Target, a DUF1330 domain-containing protein from Myxococcota: MSRPRRPHSPLHRSDRRHVGRGGARTMTAYCLWNVRAVHDPAAMADYVAKVPPTVAQFGGEYLVVGGPLEPVEGEWRPDYPVLIRFPSMASARAWYDSPEYGALREQRLRATSGDAVFMDSSGVTEHLAPRPDAPSGRAH

Starting antibody Fv: VH: QVQLQESGPGLVAPSQSLSITCTVSGFKLAFQDVNWVRQPPGKGLEWLGMIKVLGKEYYNSALKSRLSISKDNSKSQVFLKMNSLHTDDTARYYCAREIVYIIDYWGQGTTVTVSS VL: DIVLTQSPASLSASVGETVTITCRASGNIHRRVAWYQQKQGKSPQLLVYYNRYLPDGVPSRFSGSGSGTQYSLKINSLQPDDFGSYYCQHMDLSQTFGGGTKLEIK

Predicted complex (target, then binder):
């Protein structure tokens, strides 16, 4: 029988809702900053000392803090990258918008110029997903 | 107040090893990188290497084979070791704090003389 | 590895004069330049970073400029306290310094 399932019943179409089952663990979020310049080094040093507990509170882990960069191709030249892994985009957004981080976010935005992007693993199929390591991140 | 203080041997014979300790206060080594820089008498500044907050070390390529940097966060100490000393390793040795490529605080430095 | 060449190696100037010290990089360093002042017998002190910013307490008569491979430190209206050595530095993981410029007040 070739009857397609076009009816859109809103409810247990979430029968594809095993999202909360096995798939959620592959939905990790990666938050990438590039710090292009620091205008206020004292304020940035204070920020870096205070932000790690807020990241950890939401399950975040530092993966890169101003690592070595090797430009391989193209014209993009990051200056000082920071990469933080969160368990989900929801947890990354909850941290970013939290009262715990809010004042520190404003302090960083005043003290620096840079860019930030959040991305997640939703585009990765299961056979491409590596097993997570047990990281121990440091704040930036 | 941020402070860095170097402590070293003063006088060392050629071919021996140099060990210098940088003790920091007013910040934690878990949060900022530390650089080592030396200055021979009457000459300019020479970067030796650095240790990142997570413990990865990077070295001046010309000196890499003779250098070792380590730290102990719990003691607030960074260590520089240099092997196979020559008389031209005579210099004032500094440790210095870094935040995002900016060296904002320097120790007073310690003078090491390499002489027989 | 980036090499920084400072010029002049030394200069003499009178109080009230304006001087310029140059720093040439062997490759594009994208304005990631810092300048340090070192007075006789003292540790270096940060003077300029990212080619243009001054730490608190540094007088506005100091300024950095340049782009690509050519950078300068300008000191307007020299004061007696300005004599000493000046070093440029490439702000990178490997912290390369220029050879220095000794400024002597006449």
């Amino acid at each position: 029988m070739s009857r397609p399932r076009r009816p859109h019943s809103p409810l247990h179409r979430s029968d594809r809702r095993h999202v909360g089952r096995g798939g959620a663990r592959t939905m990790t979020a990666y938050c990438l900053w590039n710090v292009r310049a620091v205008h206020d080094p004292a304020a940035m040093a204070d920020y870096v000392a205070k932000v790690p507990p807020t990241v950890a509170q939401f399950g975040g882990e530092y993966l890169v803090v101003g690592g070595p960069l090797e430009p391989v191709e193209g014209e993009w030249r990051p200056d000082y990258p920071v990469l933080i892994r969160f368990p989900s985009m929801a947890s990354a957004r909850a941290w970013y918008d939290s009262p715990e981080y809010g004042a520190l976010r404003e302090q960083r935005l005043r003290a620096t110029s840079g860019d930030a992007v959040f991305m997640d693993s939703s585009g990765v199929t299961e056979h491409l997903a590596p097993r997570p390591d047990a990281p121990s991140g440091r704040a930036h | 107040q941020v402070q860095l203080q170097e402590s070293g041997p003063g006088l060392v014979a050629p071919s021996q090893s140099l060990s210098i300790t940088c003790t920091v206060s007013g910040f934690k080594l878990a949060f900022q990188d530390v650089n080592w820089v030396r200055q021979p008498p009457g000459k300019g500044l020479e970067w030796l290497g650095m240790i990142k907050v997570l413990g990865k070390e990077y070295y001046n390529s010309a000196l890499k084979s003779r250098l070792s940097i380590s730290k102990d966060n719990s003691k607030s100490q960074v260590f520089l070791k240099m092997n196979s000393l020559h008389t031209d390793d005579t210099a004032r040795y500094y440790c210095a704090r870094e935040i995002v490529y900016i060296i904002d605080y320097w120790g007073q430095g310690t003078t090491v003389t390499v002489s027989s | 590895d980036i090499v920084l060449t400072q010029s002049p190696a030394s200069l003499s100037a009178s109080v009230g004069e304006t001087v310029t010290i140059t720093c040439r990089a062997s490759g594009n360093i994208h304005r990631r330049v810092a300048w340090y002042q070192q007075k006789q017998g003292k540790s270096p002190q940060l003077l300029v970073y990212y080619n243009r910013y001054l730490p608190d307490g540094v007088p506005s008569r100091f300024s950095g400029s340049g782009s690509g491979t050519q950078y300068s430190l300008k000191i307007n209206s020299l004061q007696p306290d300005d004599f000493g050595s000046y070093y440029c530095q490439h702000m990178d993981l490997s912290q390369t310094f220029g050879g220095g410029t000794k400024l002597e007040i006449k």

The site spans a helical face (Pro41, Met44, Ala45, Val48, Ala49, Pro52), strand residues (Val35 to Val38, Val65, Tyr80) and loops carrying His39, Gly67, Pro68 and Arg77 to Asp79. Antibody residues are labelled heavy-chain or light-chain and numbered sequentially along each chain. All structures and binding outcomes here are computed predictions, with nothing measured in an assay.

## Variant 1: light-chain 49 and 93

Light-chain Tyr49 goes to Phe and Leu93 to Pro. Framework Tyr49 touches target His39 and Pro41 and hydrogen-bonds to the His39 backbone; Leu93, in CDR-L3, touches Pro68.

What the pair does, basically, is leave predicted binding as it was. Phe keeps the packing and Pro adds target Gly67. Both Tyr49 and light-chain Tyr53 lose their hydrogen bonds to His39, so these look dispensable.

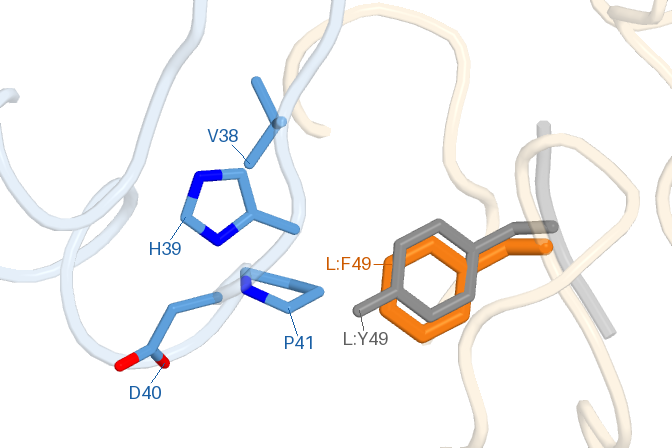
Light-chain Tyr49 to Phe beside target His39 and Pro41, with the old side chain gray, the new one orange and the target blue. Each close-up shows one of several predicted models, with close polar atoms joined by dashes; the discussion ignores those that don't recur across predictions.

## Variant 2: heavy-chain 101

Heavy-chain Tyr101, in CDR-H3, goes to Met. The tyrosine lies against target Asp79 and Tyr80 and hydrogen-bonds to the Asp79 backbone.

Modelled engagement is comparable to the working design's. Met keeps only Tyr80, suggesting that hydrophobic contact there is enough.

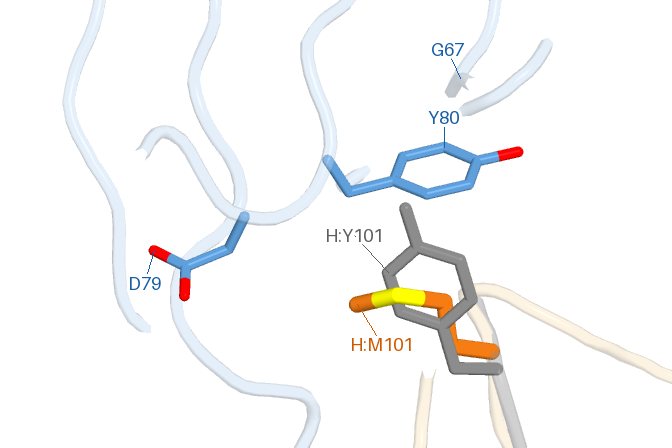
Heavy-chain Tyr101 to Met, with target Asp79 and Tyr80.

## Variant 3: heavy-chain 52 and 99

Heavy-chain Lys52 goes to Val and Ile99 to Trp. Lys52 hydrogen-bonds to the target's Gly66 backbone, while Ile99 rests on Met44, Ala45 and Val48.

The pair probably impairs binding severely, going by the prediction, and no reliable pose emerges. Trp may crowd the helix, and Val cannot make the lysine's bond; either could be responsible.

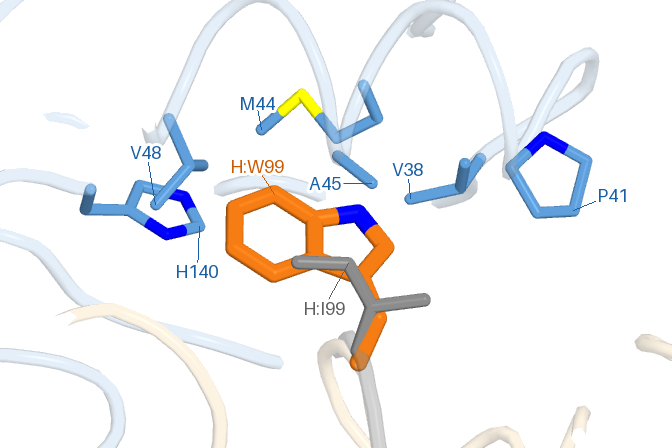
Heavy-chain Ile99 to Trp, overlaid on the earlier pose near target Met44, Ala45 and Val48.

## Variant 4: heavy-chain 58, light-chain 50

Heavy-chain Tyr58, which covers target Pro68, goes to Asp. Light-chain Tyr50, which covers Ala37 and Val38, goes to Asn.

What this does is reduce predicted binding. Asp makes no lasting contact, Asn trades packing for a hydrogen bond to the Val38 backbone, and light-chain Tyr53 loses its His39 bond. Small polar groups likely replace rings poorly on these nonpolar patches.

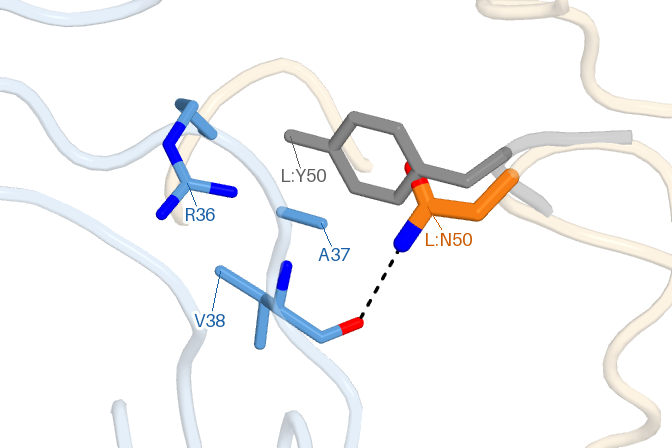
Light-chain Tyr50 to Asn, with target Ala37 and Val38.

## Variant 5: heavy-chain 58, light-chain 49

Heavy-chain Tyr58, on target Pro68, goes to Met, and light-chain Tyr49, on His39 and Pro41, goes to Arg.

Computed engagement falls below the working design's. Arg keeps the packing and bonds to the Val38 and His39 backbones. Met drifts off the target, although heavy-chain Lys56 now touches Pro68. Losing ring-on-proline packing is a plausible cause, but Arg may contribute.

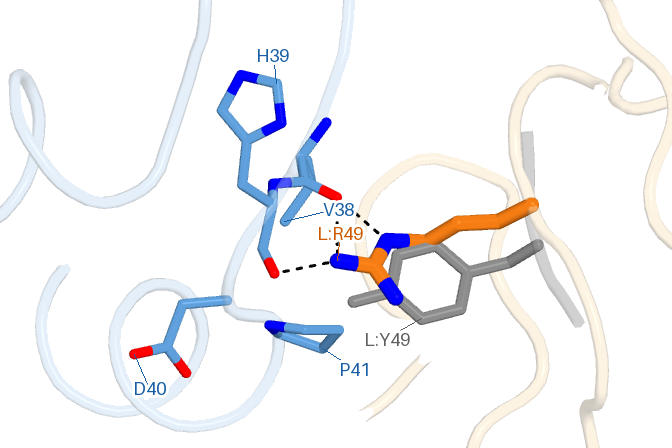
Light-chain Tyr49 to Arg, with target Val38, His39 and Pro41.

## Variant 6: light-chain 49

Light-chain Tyr49 goes to Ile, removing the phenol that meets target His39 and Pro41.

This is expected to make no real difference to binding. Ile touches only Pro41, and light-chain Tyr53 again loses its His39 bond. Nonpolar cover for Pro41 seems sufficient.

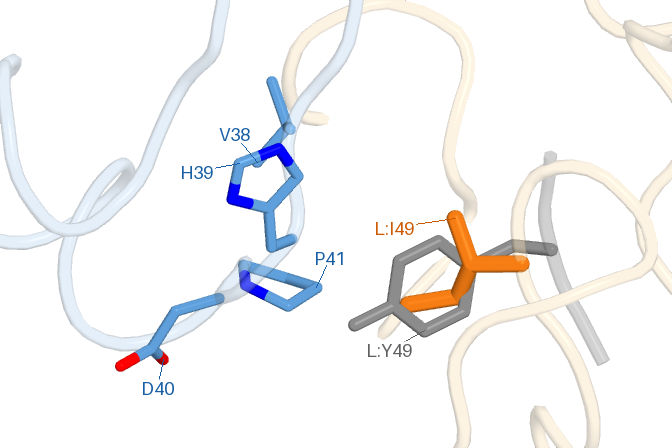
Light-chain Tyr49 to Ile, with target His39 and Pro41.

## Variant 7: heavy-chain 100

Heavy-chain Val100, in CDR-H3, goes to Gly. The valine sits among target Val35, Val38, Met44 and Tyr80.

What this substitution does is cut predicted binding sharply, leaving no dependable pose. Glycine presumably empties a hydrophobic pocket and may also loosen the loop.

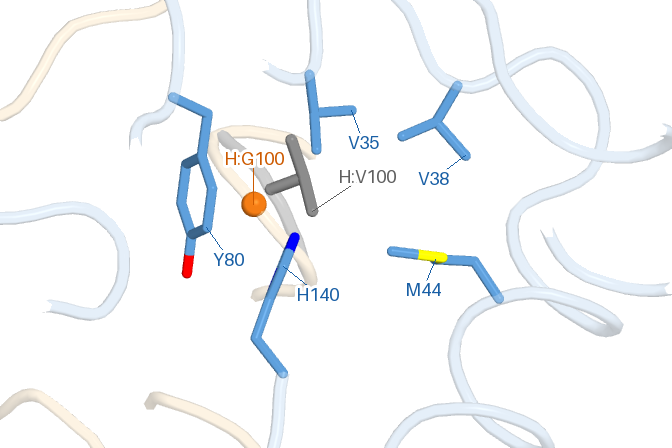
Heavy-chain Val100 to Gly, overlaid on the earlier pose among target Val35, Val38, Met44 and Tyr80.

## Variant 8: heavy-chain 58, light-chain 53

Heavy-chain Tyr58, on target Pro68, goes to Asp. Light-chain Tyr53, which touches and hydrogen-bonds to His39, goes to Phe.

Modelled engagement is far below the working design's, and the pose is uncertain. Asp58 is a suspect again, but the earlier contacts don't explain so large a drop, since variants 1 and 6 tolerate losing Tyr53's bond.

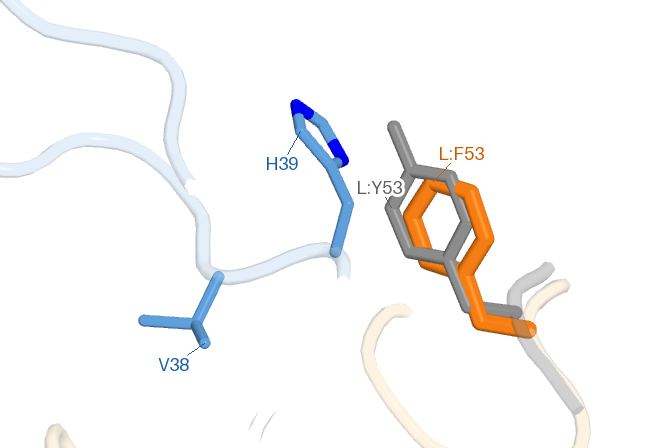
Light-chain Tyr53 to Phe, with target Val38 and His39.

## Variant 9: heavy-chain 100, light-chain 53

Heavy-chain Val100, in the pocket between target strands and helix, goes to Phe. Light-chain Tyr53, on His39, goes to Glu.

The pair is predicted to improve binding and becomes the working design. Phe keeps all four of valine's partners and adds Val48. Glu retains a hydrogen bond to His39, while heavy-chain Tyr101 lets go of Asp79. A fuller pocket is the likely explanation, though neither substitution is tested alone.

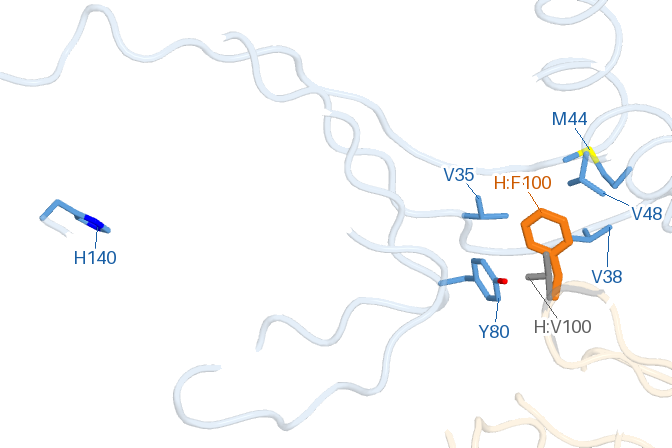
Heavy-chain Val100 to Phe among target Val35, Val38, Met44, Val48 and Tyr80.

## Variant 10: light-chain 50 and 93

Light-chain Tyr50, on target Ala37 and Val38, goes to Leu, and Leu93, on Pro68, goes to Ile.

Basically, predicted binding stays where it was. Leu50 keeps only Ala37, Ile93 adds Gly67, and heavy-chain Gln32 gains a bond to the Ala45 backbone. Small gains and losses may cancel.

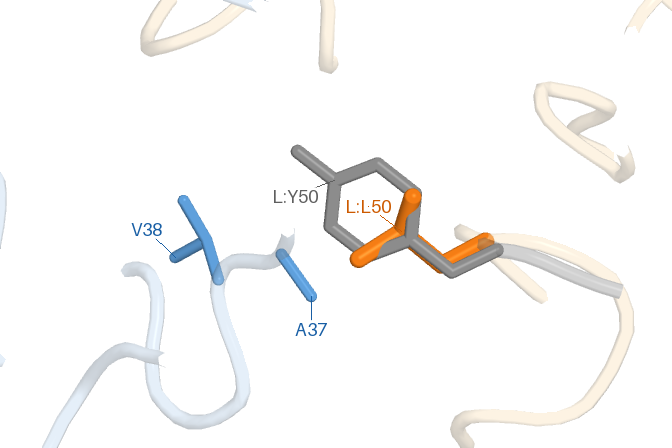
Light-chain Tyr50 to Leu, with target Ala37 and Val38.

## Variant 11: light-chain 93

Light-chain Leu93, still resting on target Pro68, goes to Phe.

Computed engagement rises, and Phe93 joins the working design. It covers Gly67 and Pro68, while heavy-chain Gln32 and Tyr101 gain backbone bonds to Ala45 and Asp79. Pro and Ile also reach Gly67 in paired variants that show no gain, so the flat aromatic face may be what matters.

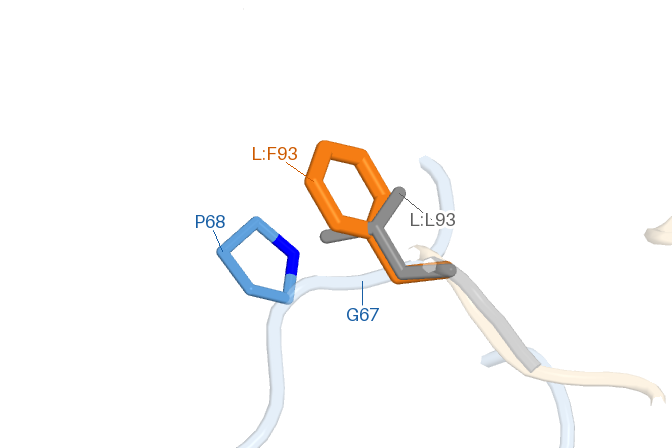
Light-chain Leu93 to Phe, with target Gly67 and Pro68.

## Variant 12: heavy-chain 100, light-chain 93

Heavy-chain Phe100, in the pocket, goes to Met. Light-chain Phe93, on target Gly67 and Pro68, goes back to Leu.

The prediction is that this impairs binding. Met loses Val48 and Leu loses Gly67. Undoing variant 11 could account for the drop, so Met's share is unclear.

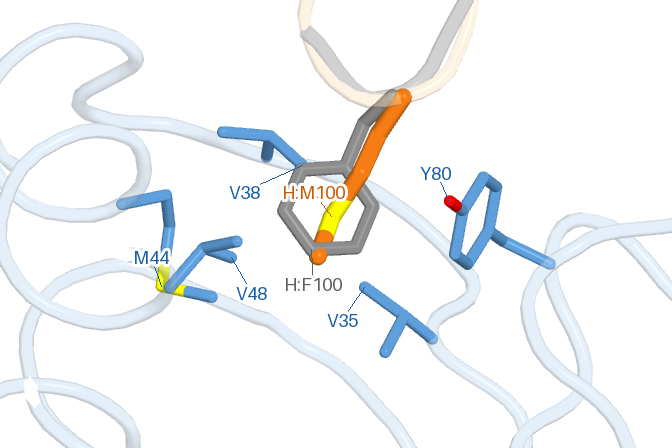
Heavy-chain Phe100 to Met among target Val35, Val38, Met44, Val48 and Tyr80.

## Variant 13: heavy-chain 100, light-chain 49

Heavy-chain Phe100, whose pocket contacts include target Val48, goes to Trp. Light-chain Tyr49, on Pro41 and bonded to the His39 backbone, goes to His.

What these do is lower predicted binding. Trp reaches target Val82 but loses Val48; the new histidine touches His39 and Pro41 and bonds to the Val38 backbone. Trp may fit the pocket less well, though the histidine could also be responsible.

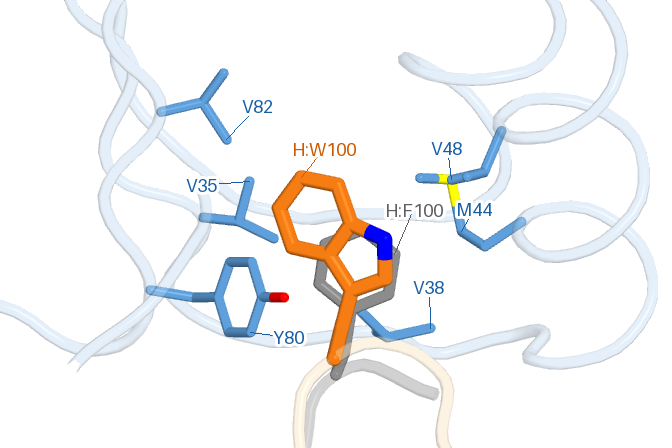
Heavy-chain Phe100 to Trp, with target Met44, Val48, Tyr80 and Val82.

## Variant 14: heavy-chain 101, light-chain 30

Heavy-chain Tyr101 goes to Leu and light-chain His30, in CDR-L1, to Arg. Tyr101 now touches target Tyr80 and bonds to the Gly67 and Asp79 backbones; His30 touches Arg77.

Modelled engagement improves on the working design, and both substitutions are kept. Leu retains Tyr80, while Arg keeps Arg77 and adds a salt bridge to Asp79. That charge pairing plausibly helps, but the pose also shifts, taking heavy-chain Ile99 off Val48 and Gln32 off Ala45, so credit is uncertain.

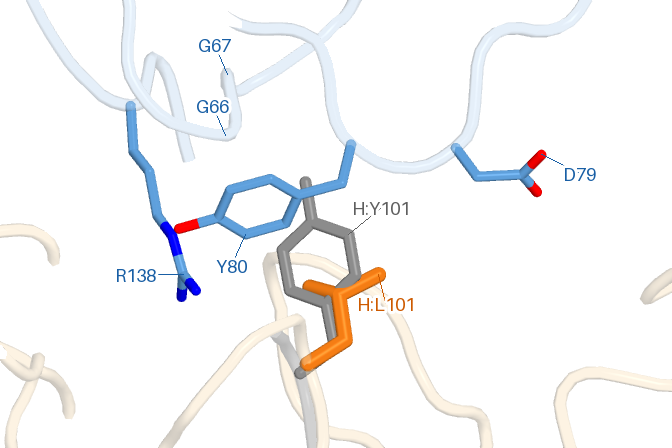
Heavy-chain Tyr101 to Leu, with target Gly67, Asp79 and Tyr80.

## What the target wants

The best design overall is variant 14: VH: QVQLQESGPGLVAPSQSLSITCTVSGFKLAFQDVNWVRQPPGKGLEWLGMIKVLGKEYYNSALKSRLSISKDNSKSQVFLKMNSLHTDDTARYYCAREIFLIIDYWGQGTTVTVSS VL: DIVLTQSPASLSASVGETVTITCRASGNIRRRVAWYQQKQGKSPQLLVYYNRELPDGVPSRFSGSGSGTQYSLKINSLQPDDFGSYYCQHMDFSQTFGGGTKLEIK

It carries heavy-chain Phe100 and Leu101 and light-chain Arg30, Glu53 and Phe93. Its modelled interface is confident, and predicted binding is far better than at the start.

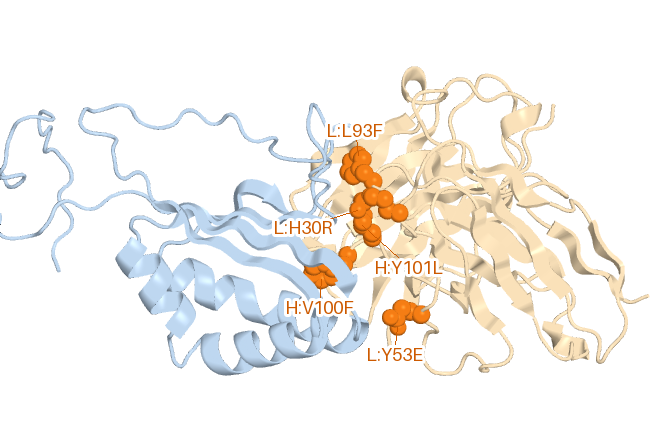
The final complex, with the target pale blue, the binder pale orange and substituted side chains as orange spheres.

The predictions favor a hydrophobic center: Phe at heavy-chain 100 in the Val35, Val38, Met44, Val48 and Tyr80 pocket, with heavy-chain Phe31 and Ile99 along the helix and a nonpolar residue at 101 against Tyr80. They favor aromatic rings on target Pro68, from heavy-chain Tyr58 and light-chain Phe93, and positive charge at Asp79, from light-chain Arg30 and Arg32. Light-chain 49 and 50 appear to need mainly nonpolar cover for Pro41 and Ala37, while hydrogen bonds to His39 look optional.

The clearest thing to avoid is emptying the pocket. On evidence from paired substitutions only, the predictions also disfavor replacing heavy-chain Tyr58, putting Trp at heavy-chain 99 or 100, removing heavy-chain Lys52, and trading nonpolar packing for backbone hydrogen bonds.